A binder for this site has to solve a mixed chemical problem: helices and neighbouring loops present aromatic and aliphatic side chains interspersed with acids and bases. Covering the nonpolar patches pays, but any charge covered along with them gives up water and needs compensation. The target is a DUF2218 domain-containing protein from Terasakiella pusilla, and the binder is a nanobody.

Target sequence: MIGCHAIVKTEQASKYLQQLCKHFSHKIEVEYTPTAGLIKFPPAFCELKATPDSLTFYFETESTENQKVYQDVLESHLVRFAHKETLSFVWKEGAV

Starting nanobody: EVQLVESGGGLVQAGGSLRLSCVASGIDLDDDFMAWYRQPPGNERDWVATIADDTPKYADSVKGRFTVSRDNAKNTLYLQMNSLEPEDTATYYCWDPLRNIWGQGTLVTVSS

Structure prediction before any mutation:
Amino acid sequence: MIGCHAIVKTEQASKYLQQLCKHFSHKIEVEYTPTAGLIKFPPAFCELKATPDSLTFYFETESTENQKVYQDVLESHLVRFAHKETLSFVWKEGAV
Amino acid sequence: EVQLVESGGGLVQAGGSLRLSCVASGIDLDDDFMAWYRQPPGNERDWVATIADDTPKYADSVKGRFTVSRDNAKNTLYLQMNSLEPEDTATYYCWDPLRNIWGQGTLVTVSS
């Protein structure tokens, strides 16, 4: 398993966390609160944490090519939710 | 249950075209994220294209020649492959990253 993370600066972190988790919960296993989330794409998963000024993603995947696909999935959905602001994603290897 | 079935592969001359189909069952494709991968003979499986929402992305090796699309009414993902080269010879797979489900693949052979 290969880990990566991103810290996205936003004052709407809890809103986006809940929108993203609610979206995927229709299709796959998701657990979330206003400040923490877990989206399962077995054997991969994504952990989310929201603070007043950031949304943090932690992803574990089987390969770097699959990692790119999952990063694209999260980015495309979040950009759709964040219609009022431009979000910046910088993915780094490993845990936060 | 969720199944992905690829079709449309075959033998084609260099410079030719093929359209691959991936029919999904047990899921609705209207807001899903789907990908195409290929495995050349004796090599690892390589990413080809992704479609998320209405936004496609392509590997550099196929950009301008391949087009990914989907038809939600038919619950089908397509890969239009134009200007085929012998290096495009591979088994082509569709992939549902949300559920980590792969199709069985369809073989494309491009002859010179």
């Amino acid at each position: 398993m290969i880990g990566c993370h991103a810290i996205v600066k936003t004052e709407q972190a809890s809103k986006y966390l809940q929108q993203l988790c609610k979206h995927f919960s229709h299709k796959i296993e998701v657990e979330y609160t206003p400040t923490a989330g877990l989206i399962k794409f077995p054997p991969a998963f994504c952990e989310l944490k929201a603070t007043p000024d950031s949304l943090t993603f932690y992803f574990e995947t089987e390969s770097t090519e699959n990692q790119k696909v999952y990063q694209d999935v999260l980015e495309s959905h979040l950009v759709r939710f964040a219609h009022k602001e431009t979000l910046s994603f910088v993915w780094k290897e490993g845990a936060v | 249950e969720v199944q992905l079935v690829e079709s449309g592969g075959g033998l084609v001359q260099a410079g030719g075209s093929l359209r691959l189909s991936c029919v999904a069952s047990g899921i609705d494709l209207d807001d899903d994220f789907m990908a195409w991968y290929r495995q050349p003979p004796g090599n690892e499986r390589d990413w080809v294209a992704t479609i998320a929402d209405d936004t496609p992305k392509y590997a550099d090796s196929v950009k301008g020649r391949f087009t990914v699309s989907r038809d939600n009414a038919k619950n089908t993902l397509y890969l239009q492959m134009n200007s085929l080269e012998p290096e495009d010879t591979a088994t082509y797979y569709c992939w549902d990253p949300l559920r980590n489900i792969w199709g069985q693949g369809t073989l494309v052979t491009v002859s010179s």

Every structure here is computed rather than measured, and every verdict on binding is a prediction drawn from a modelled interface. Residues are numbered sequentially along each chain, without an antibody numbering scheme. Each mutant carries swaps in the nanobody and is compared with the parent, the best design up to that point.

At the outset, the nanobody's CDR3 covers nonpolar target residues, including Phe24, Phe41, Val69 and Tyr70. Its framework lies against the helix bearing the target's Glu65 and Lys68, while CDR1 and CDR2 supply salt bridges.

The first mutant changes aspartate 31 to glutamate and phenylalanine 33 to methionine, both in CDR1, and is predicted to be neutral. Phe33 rests on the target's Val73, whereas the flexible methionine also reaches its Val69 and Asp72. Glu31 only grazes the target's Lys27, but the nanobody's Asp30 takes over the salt bridge, and its Asp32 gains a hydrogen bond to the target's His23. Gains and losses may cancel, and the parent stays.

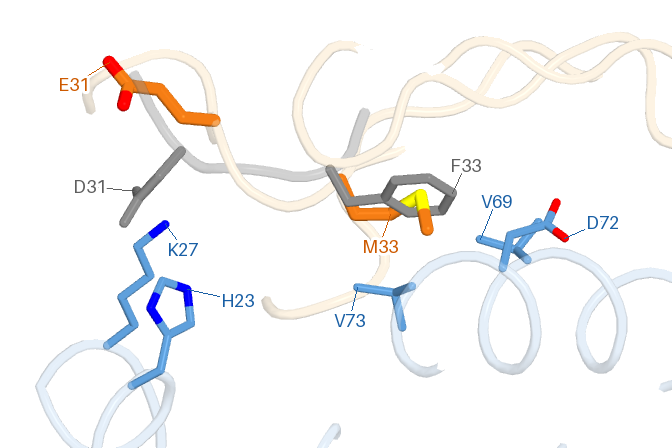
Phenylalanine 33 to methionine and aspartate 31 to glutamate near the target's His23, Lys27, Val69, Asp72 and Val73, with old side chains gray, new ones orange and target residues blue. Here and below, any dashes link polar atoms that lie close in one sampled model; a bond that most other predictions lack is treated as absent in the text.

Changing proline 97 to aspartate and asparagine 100 to tyrosine in CDR3 gives a mutant that ranks worse. In the parent, Pro97 lies against the target's Val69 and Tyr70, and Asn100 against its Pro43. The mutant cannot be placed reliably on the target. A carboxylate on that nonpolar patch is a plausible liability, but the two effects cannot be separated.

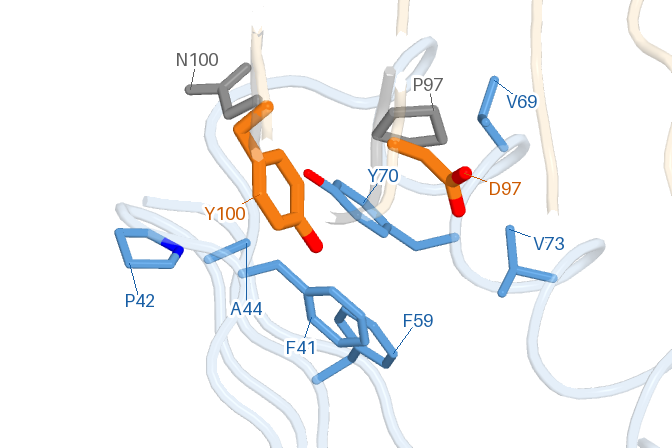
Proline 97 to aspartate and asparagine 100 to tyrosine, laid onto the parent's pose near the target's Pro42, Val69 and Tyr70.

With proline 97 to isoleucine and leucine 98 to tryptophan, predicted affinity is lower. Again no dependable binding geometry emerges. The parent's Leu98 sits against the target's Phe24 and Phe41, and two larger side chains may crowd this region, although neither can be singled out.

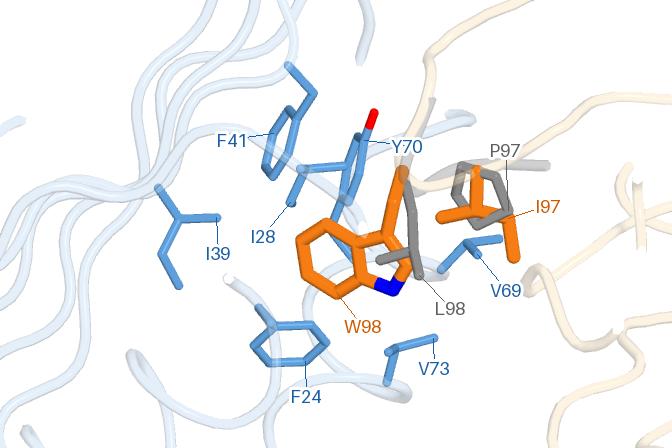
Proline 97 to isoleucine and leucine 98 to tryptophan near the target's Phe24, Phe41, Val69 and Tyr70.

Aspartate 28 to leucine, in CDR1, leaves the modelled interface essentially unchanged. Neither side chain makes lasting contact with the target, which probably explains the indifference.

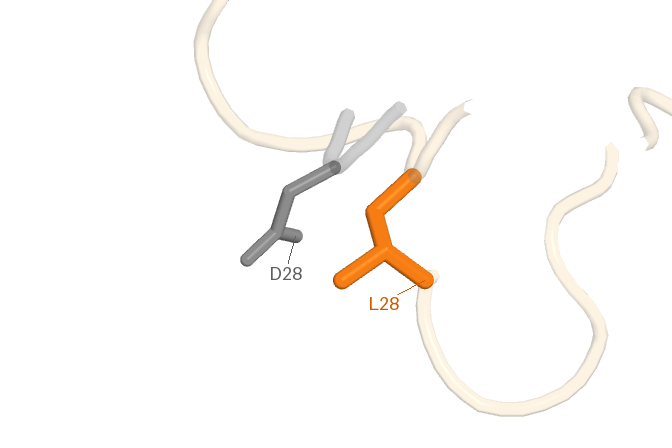
Aspartate 28 to leucine, with no target residue close enough to be drawn.

Aspartate 32 to tryptophan, also in CDR1, is predicted to be deleterious. The parent's aspartate forms a salt bridge with the target's Lys27, while the mutant has no trustworthy pose. The large indole may be hard to accommodate, but no contacts are available to confirm this. The starting design remains the parent.

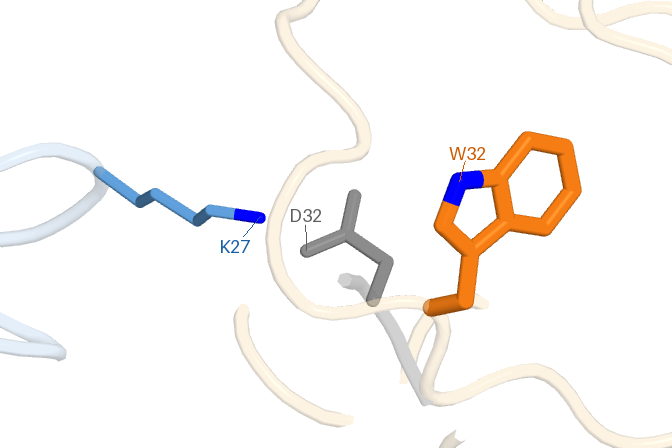
Aspartate 32 to tryptophan, laid onto the parent's pose beside the target's Lys27.

When phenylalanine 33 to aspartate is combined with threonine 55 to serine in CDR2, the modelled interface improves greatly. Asp33 keeps the contact with the target's Val73 and adds a hydrogen bond to its His77, something a phenyl ring cannot offer. Ser55 brushes the target's Ser76, where threonine had no regular partner. The nanobody's Thr50 also gains a hydrogen bond to the target's Asp72, and its Tyr37 settles against the target's Glu65, suggesting a better overall seating. The credit belongs to the pair, and this mutant becomes the parent.

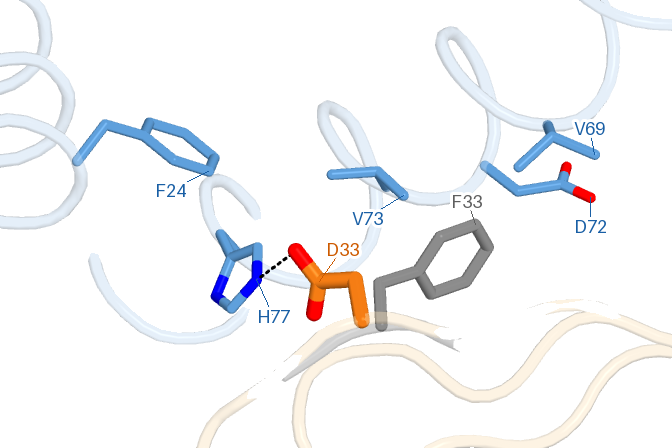
Phenylalanine 33 to aspartate beside the target's Val69, Asp72, Val73 and His77.

The leucine 98 to proline mutant is expected to be a much weaker binder. Leucine spans the target's Phe24, Ile28 and Phe41, but proline no longer reaches Phe24. The hydrogen bond from the nanobody's Thr50 disappears as well. Proline's short reach and constrained backbone probably leave this hydrophobic cluster poorly covered.

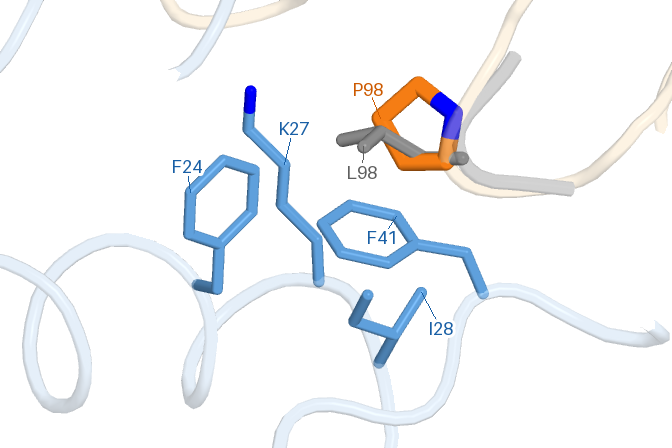
Leucine 98 to proline among the target's Phe24, Lys27, Ile28 and Phe41.

Aspartate 53 to alanine, in CDR2, raises predicted affinity. Both residues lie against the target's Ser76, His77 and Arg80, and alanine gives up a salt bridge with that arginine. An ion pair must repay the cost of stripping water from its charges, and this one may not, so that a methyl group serves better. The swap is carried forward.

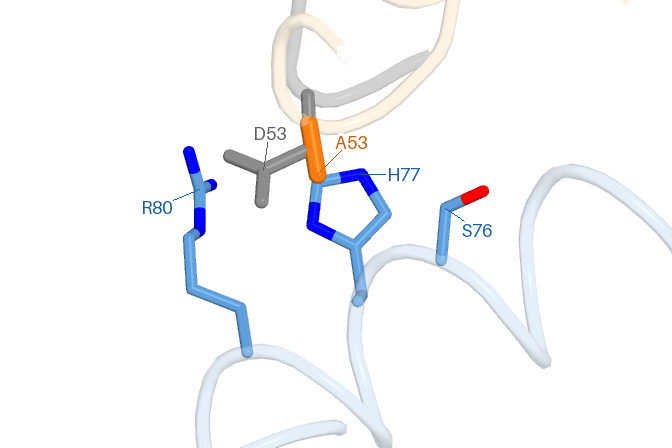
Aspartate 53 to alanine beside the target's Ser76, His77 and Arg80.

Aspartate 31 to glutamate, now tested alone, ranks level with the parent. A glancing contact with the target's Lys27 becomes a hydrogen bond involving the backbone, which apparently adds little. The aspartate stays.

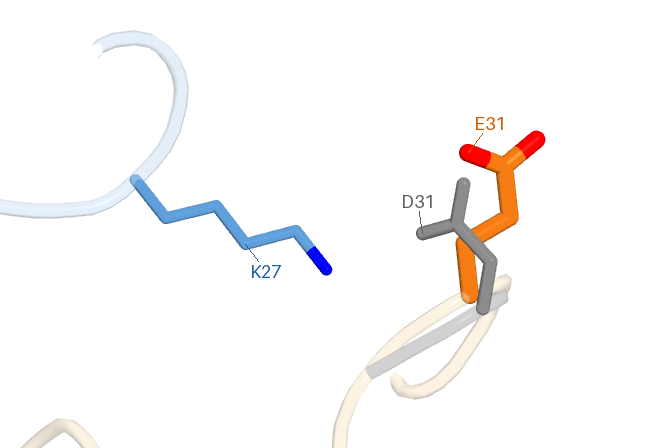
Aspartate 31 to glutamate beside the target's Lys27.

With asparagine 100 to methionine, the modelled interface deteriorates. Asparagine lightly touches the target's Pro42, Pro43 and Glu62, and methionine merely skims the same prolines and Tyr70. A salt bridge appears between the nanobody's Arg45 and the target's Glu65 without rescuing the mutant. The contacts do not clearly explain the loss, though a small polar amide may suit this edge better.

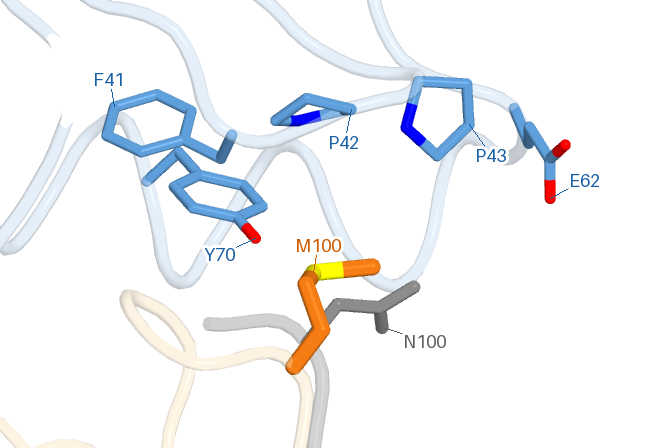
Asparagine 100 to methionine near the target's Pro42, Pro43, Glu62 and Tyr70.

Alanine 35 to aspartate, at the end of CDR1, ranks far worse. The alanine's methyl group rests on the target's Val69, and the mutant cannot be positioned with confidence. The likely cause is a larger, charged group forced against a hydrocarbon that cannot compensate for its burial.

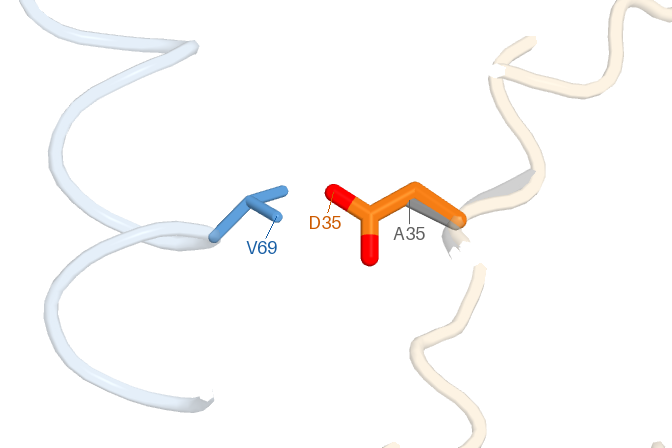
Alanine 35 to aspartate, laid onto the parent's pose beside the target's Val69.

Aspartate 33 to isoleucine is predicted to be strongly deleterious. Isoleucine touches the target's Val69 and Val73 but abandons His77, and the nanobody's Thr50 loses its hydrogen bond to the target's Asp72. New salt bridges from the nanobody's Asp30 and Asp31 do not make up the difference. Because Ser55 is still present, this mutant shows that Asp33 matters in its own right, probably through its polar contact with the histidine.

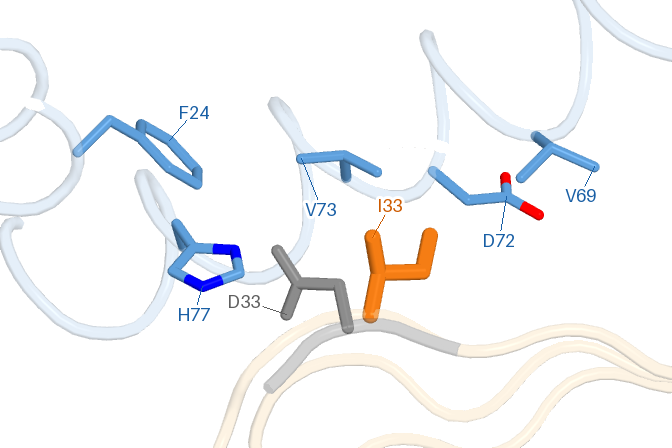
Aspartate 33 to isoleucine beside the target's Val69, Asp72, Val73 and His77.

Aspartate 32 to tyrosine makes no appreciable difference to predicted affinity. The salt bridge with the target's Lys27 vanishes, and tyrosine finds no lasting partner. That ion pair therefore seems dispensable, and its loss alone is unlikely to explain the earlier tryptophan result. The parent is retained.

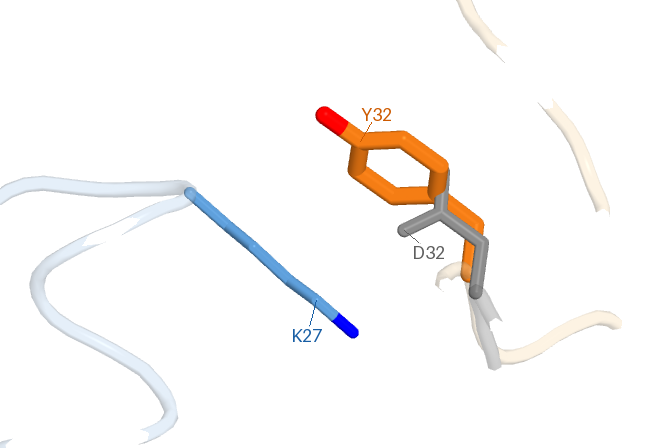
Aspartate 32 to tyrosine near the target's Lys27.

The proline 97 to valine mutant is expected to be a stronger binder. Valine gives up a backbone hydrogen bond to the target's Tyr70, but still lies against that residue and Val69, and extends to Val73. The nanobody's Trp47 and Asn100 also gain packing against the target's Val69 and Pro42, respectively. A compact branched side chain appears to fill this patch well. The larger isoleucine was tested only alongside tryptophan 98, so its own effect remains unknown. Val97 joins the parent.

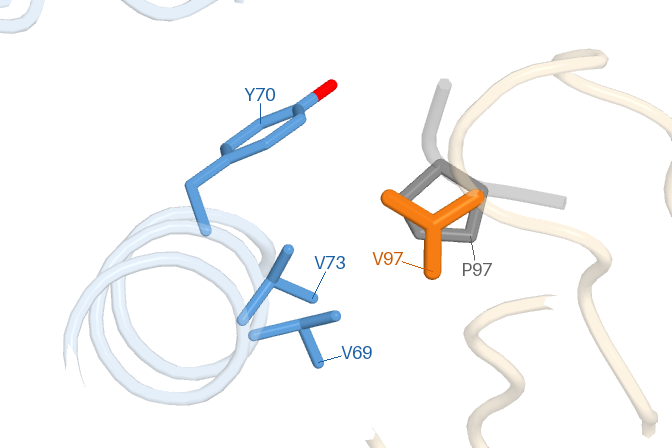
Proline 97 to valine against the target's Val69, Tyr70 and Val73.

Tryptophan 95 to asparagine with asparagine 100 to valine, both in CDR3, gives much lower predicted affinity. The indole covers the target's Asn66, Val69 and Tyr70, whereas Asn95 keeps none of these contacts. Val100 still touches the target's Pro42 but cannot hydrogen-bond to its backbone as asparagine does. The nanobody's Tyr37 also loses its bond to the backbone of the target's Glu65. The missing aromatic surface is a likely contributor, though both swaps remove interactions.

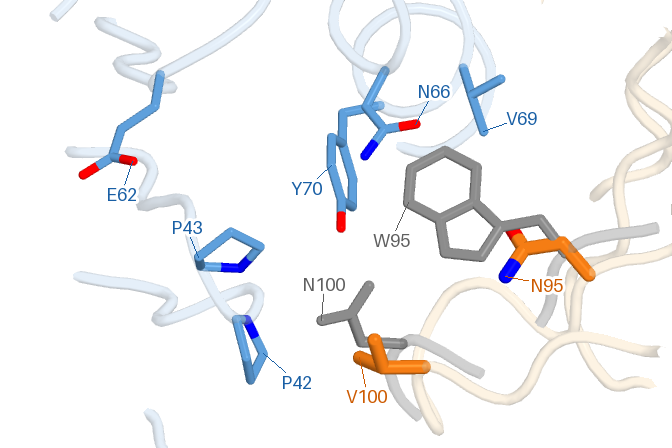
Tryptophan 95 to asparagine and asparagine 100 to valine near the target's Pro42, Asn66, Val69 and Tyr70.

Together, aspartate 31 to glutamate and aspartate 32 to alanine are predicted to be neutral. Position 31 remains at the fringe of the target's Lys27, and alanine drops the salt bridge to it. The nanobody's Arg99 no longer sits near that lysine, which may relieve some repulsion. The ion pair again looks optional, and the parent stands.

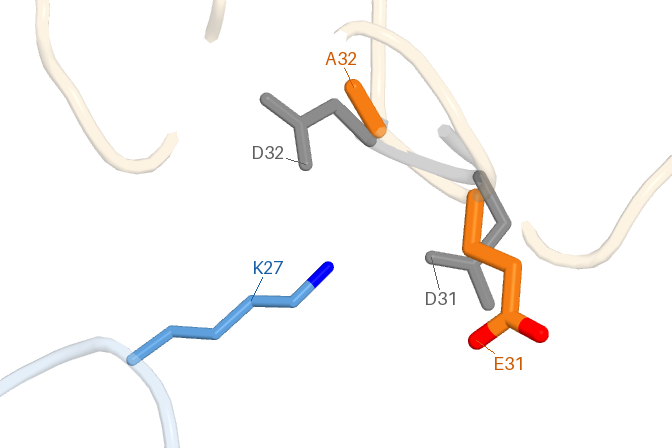
Aspartate 31 to glutamate and aspartate 32 to alanine near the target's Lys27.

Threonine 50 to aspartate, in CDR2, ranks worse. Threonine hydrogen-bonds to the target's Asp72, whereas aspartate brings a second negative charge up to it. The nanobody's Lys57 also loses its salt bridges to the target's Asp72 and Glu75, bonding to Ser76 instead. Repulsion probably disrupts this whole polar network.

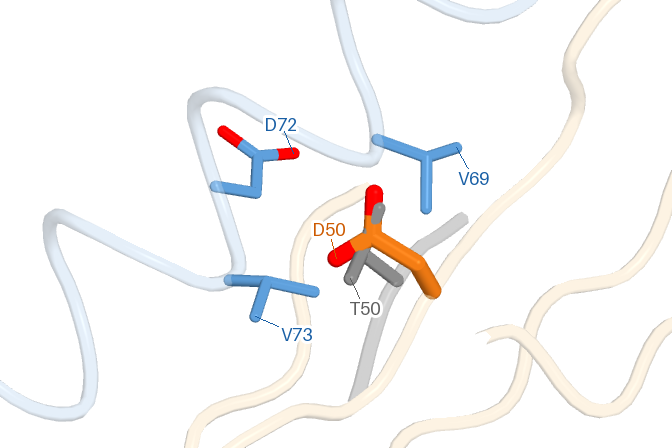
Threonine 50 to aspartate beside the target's Val69, Asp72 and Val73.

The best design overall is thus the Val97 mutant, which also carries Asp33, Ala53 and Ser55. It ranks far better than the start, and its interface is predicted with confidence.

Final nanobody: EVQLVESGGGLVQAGGSLRLSCVASGIDLDDDDMAWYRQPPGNERDWVATIAADSPKYADSVKGRFTVSRDNAKNTLYLQMNSLEPEDTATYYCWDVLRNIWGQGTLVTVSS

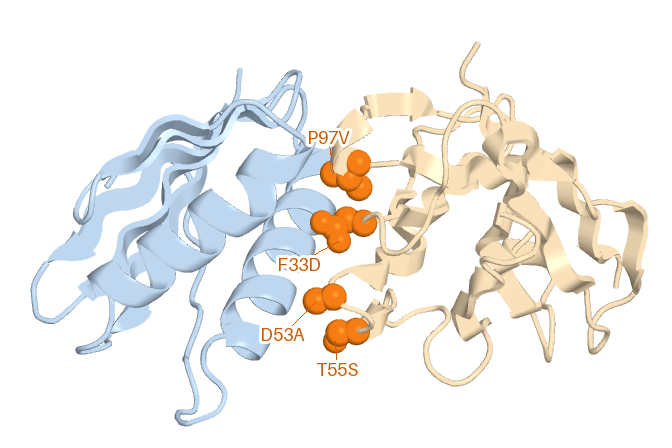
The whole final complex, with the target pale blue, the nanobody pale orange and side chains that differ from the start shown as orange spheres.

The predictions favor a nonpolar centre with selected polar partners around it. The nanobody's Trp95, Val97 and small Ala35 cover the target's Val69, Tyr70 and Val73 patch, supported by framework Tyr37 and Trp47, while its Leu98 reaches the target's Phe24, Ile28 and Phe41. Among polar contacts, the models favor Asp33 facing the target's His77, uncharged Thr50 with Lys57 facing its Asp72, and Asn100 beside its Pro42. Alanine is preferred to aspartate at nanobody position 53, and salt bridges to the target's Lys27 appear optional. The predictions disfavor acids against the target's Val69 or Asp72 and, in the nanobody, tryptophan at 32, isoleucine at 33, methionine at 100 and swaps that strip hydrophobic coverage from CDR3.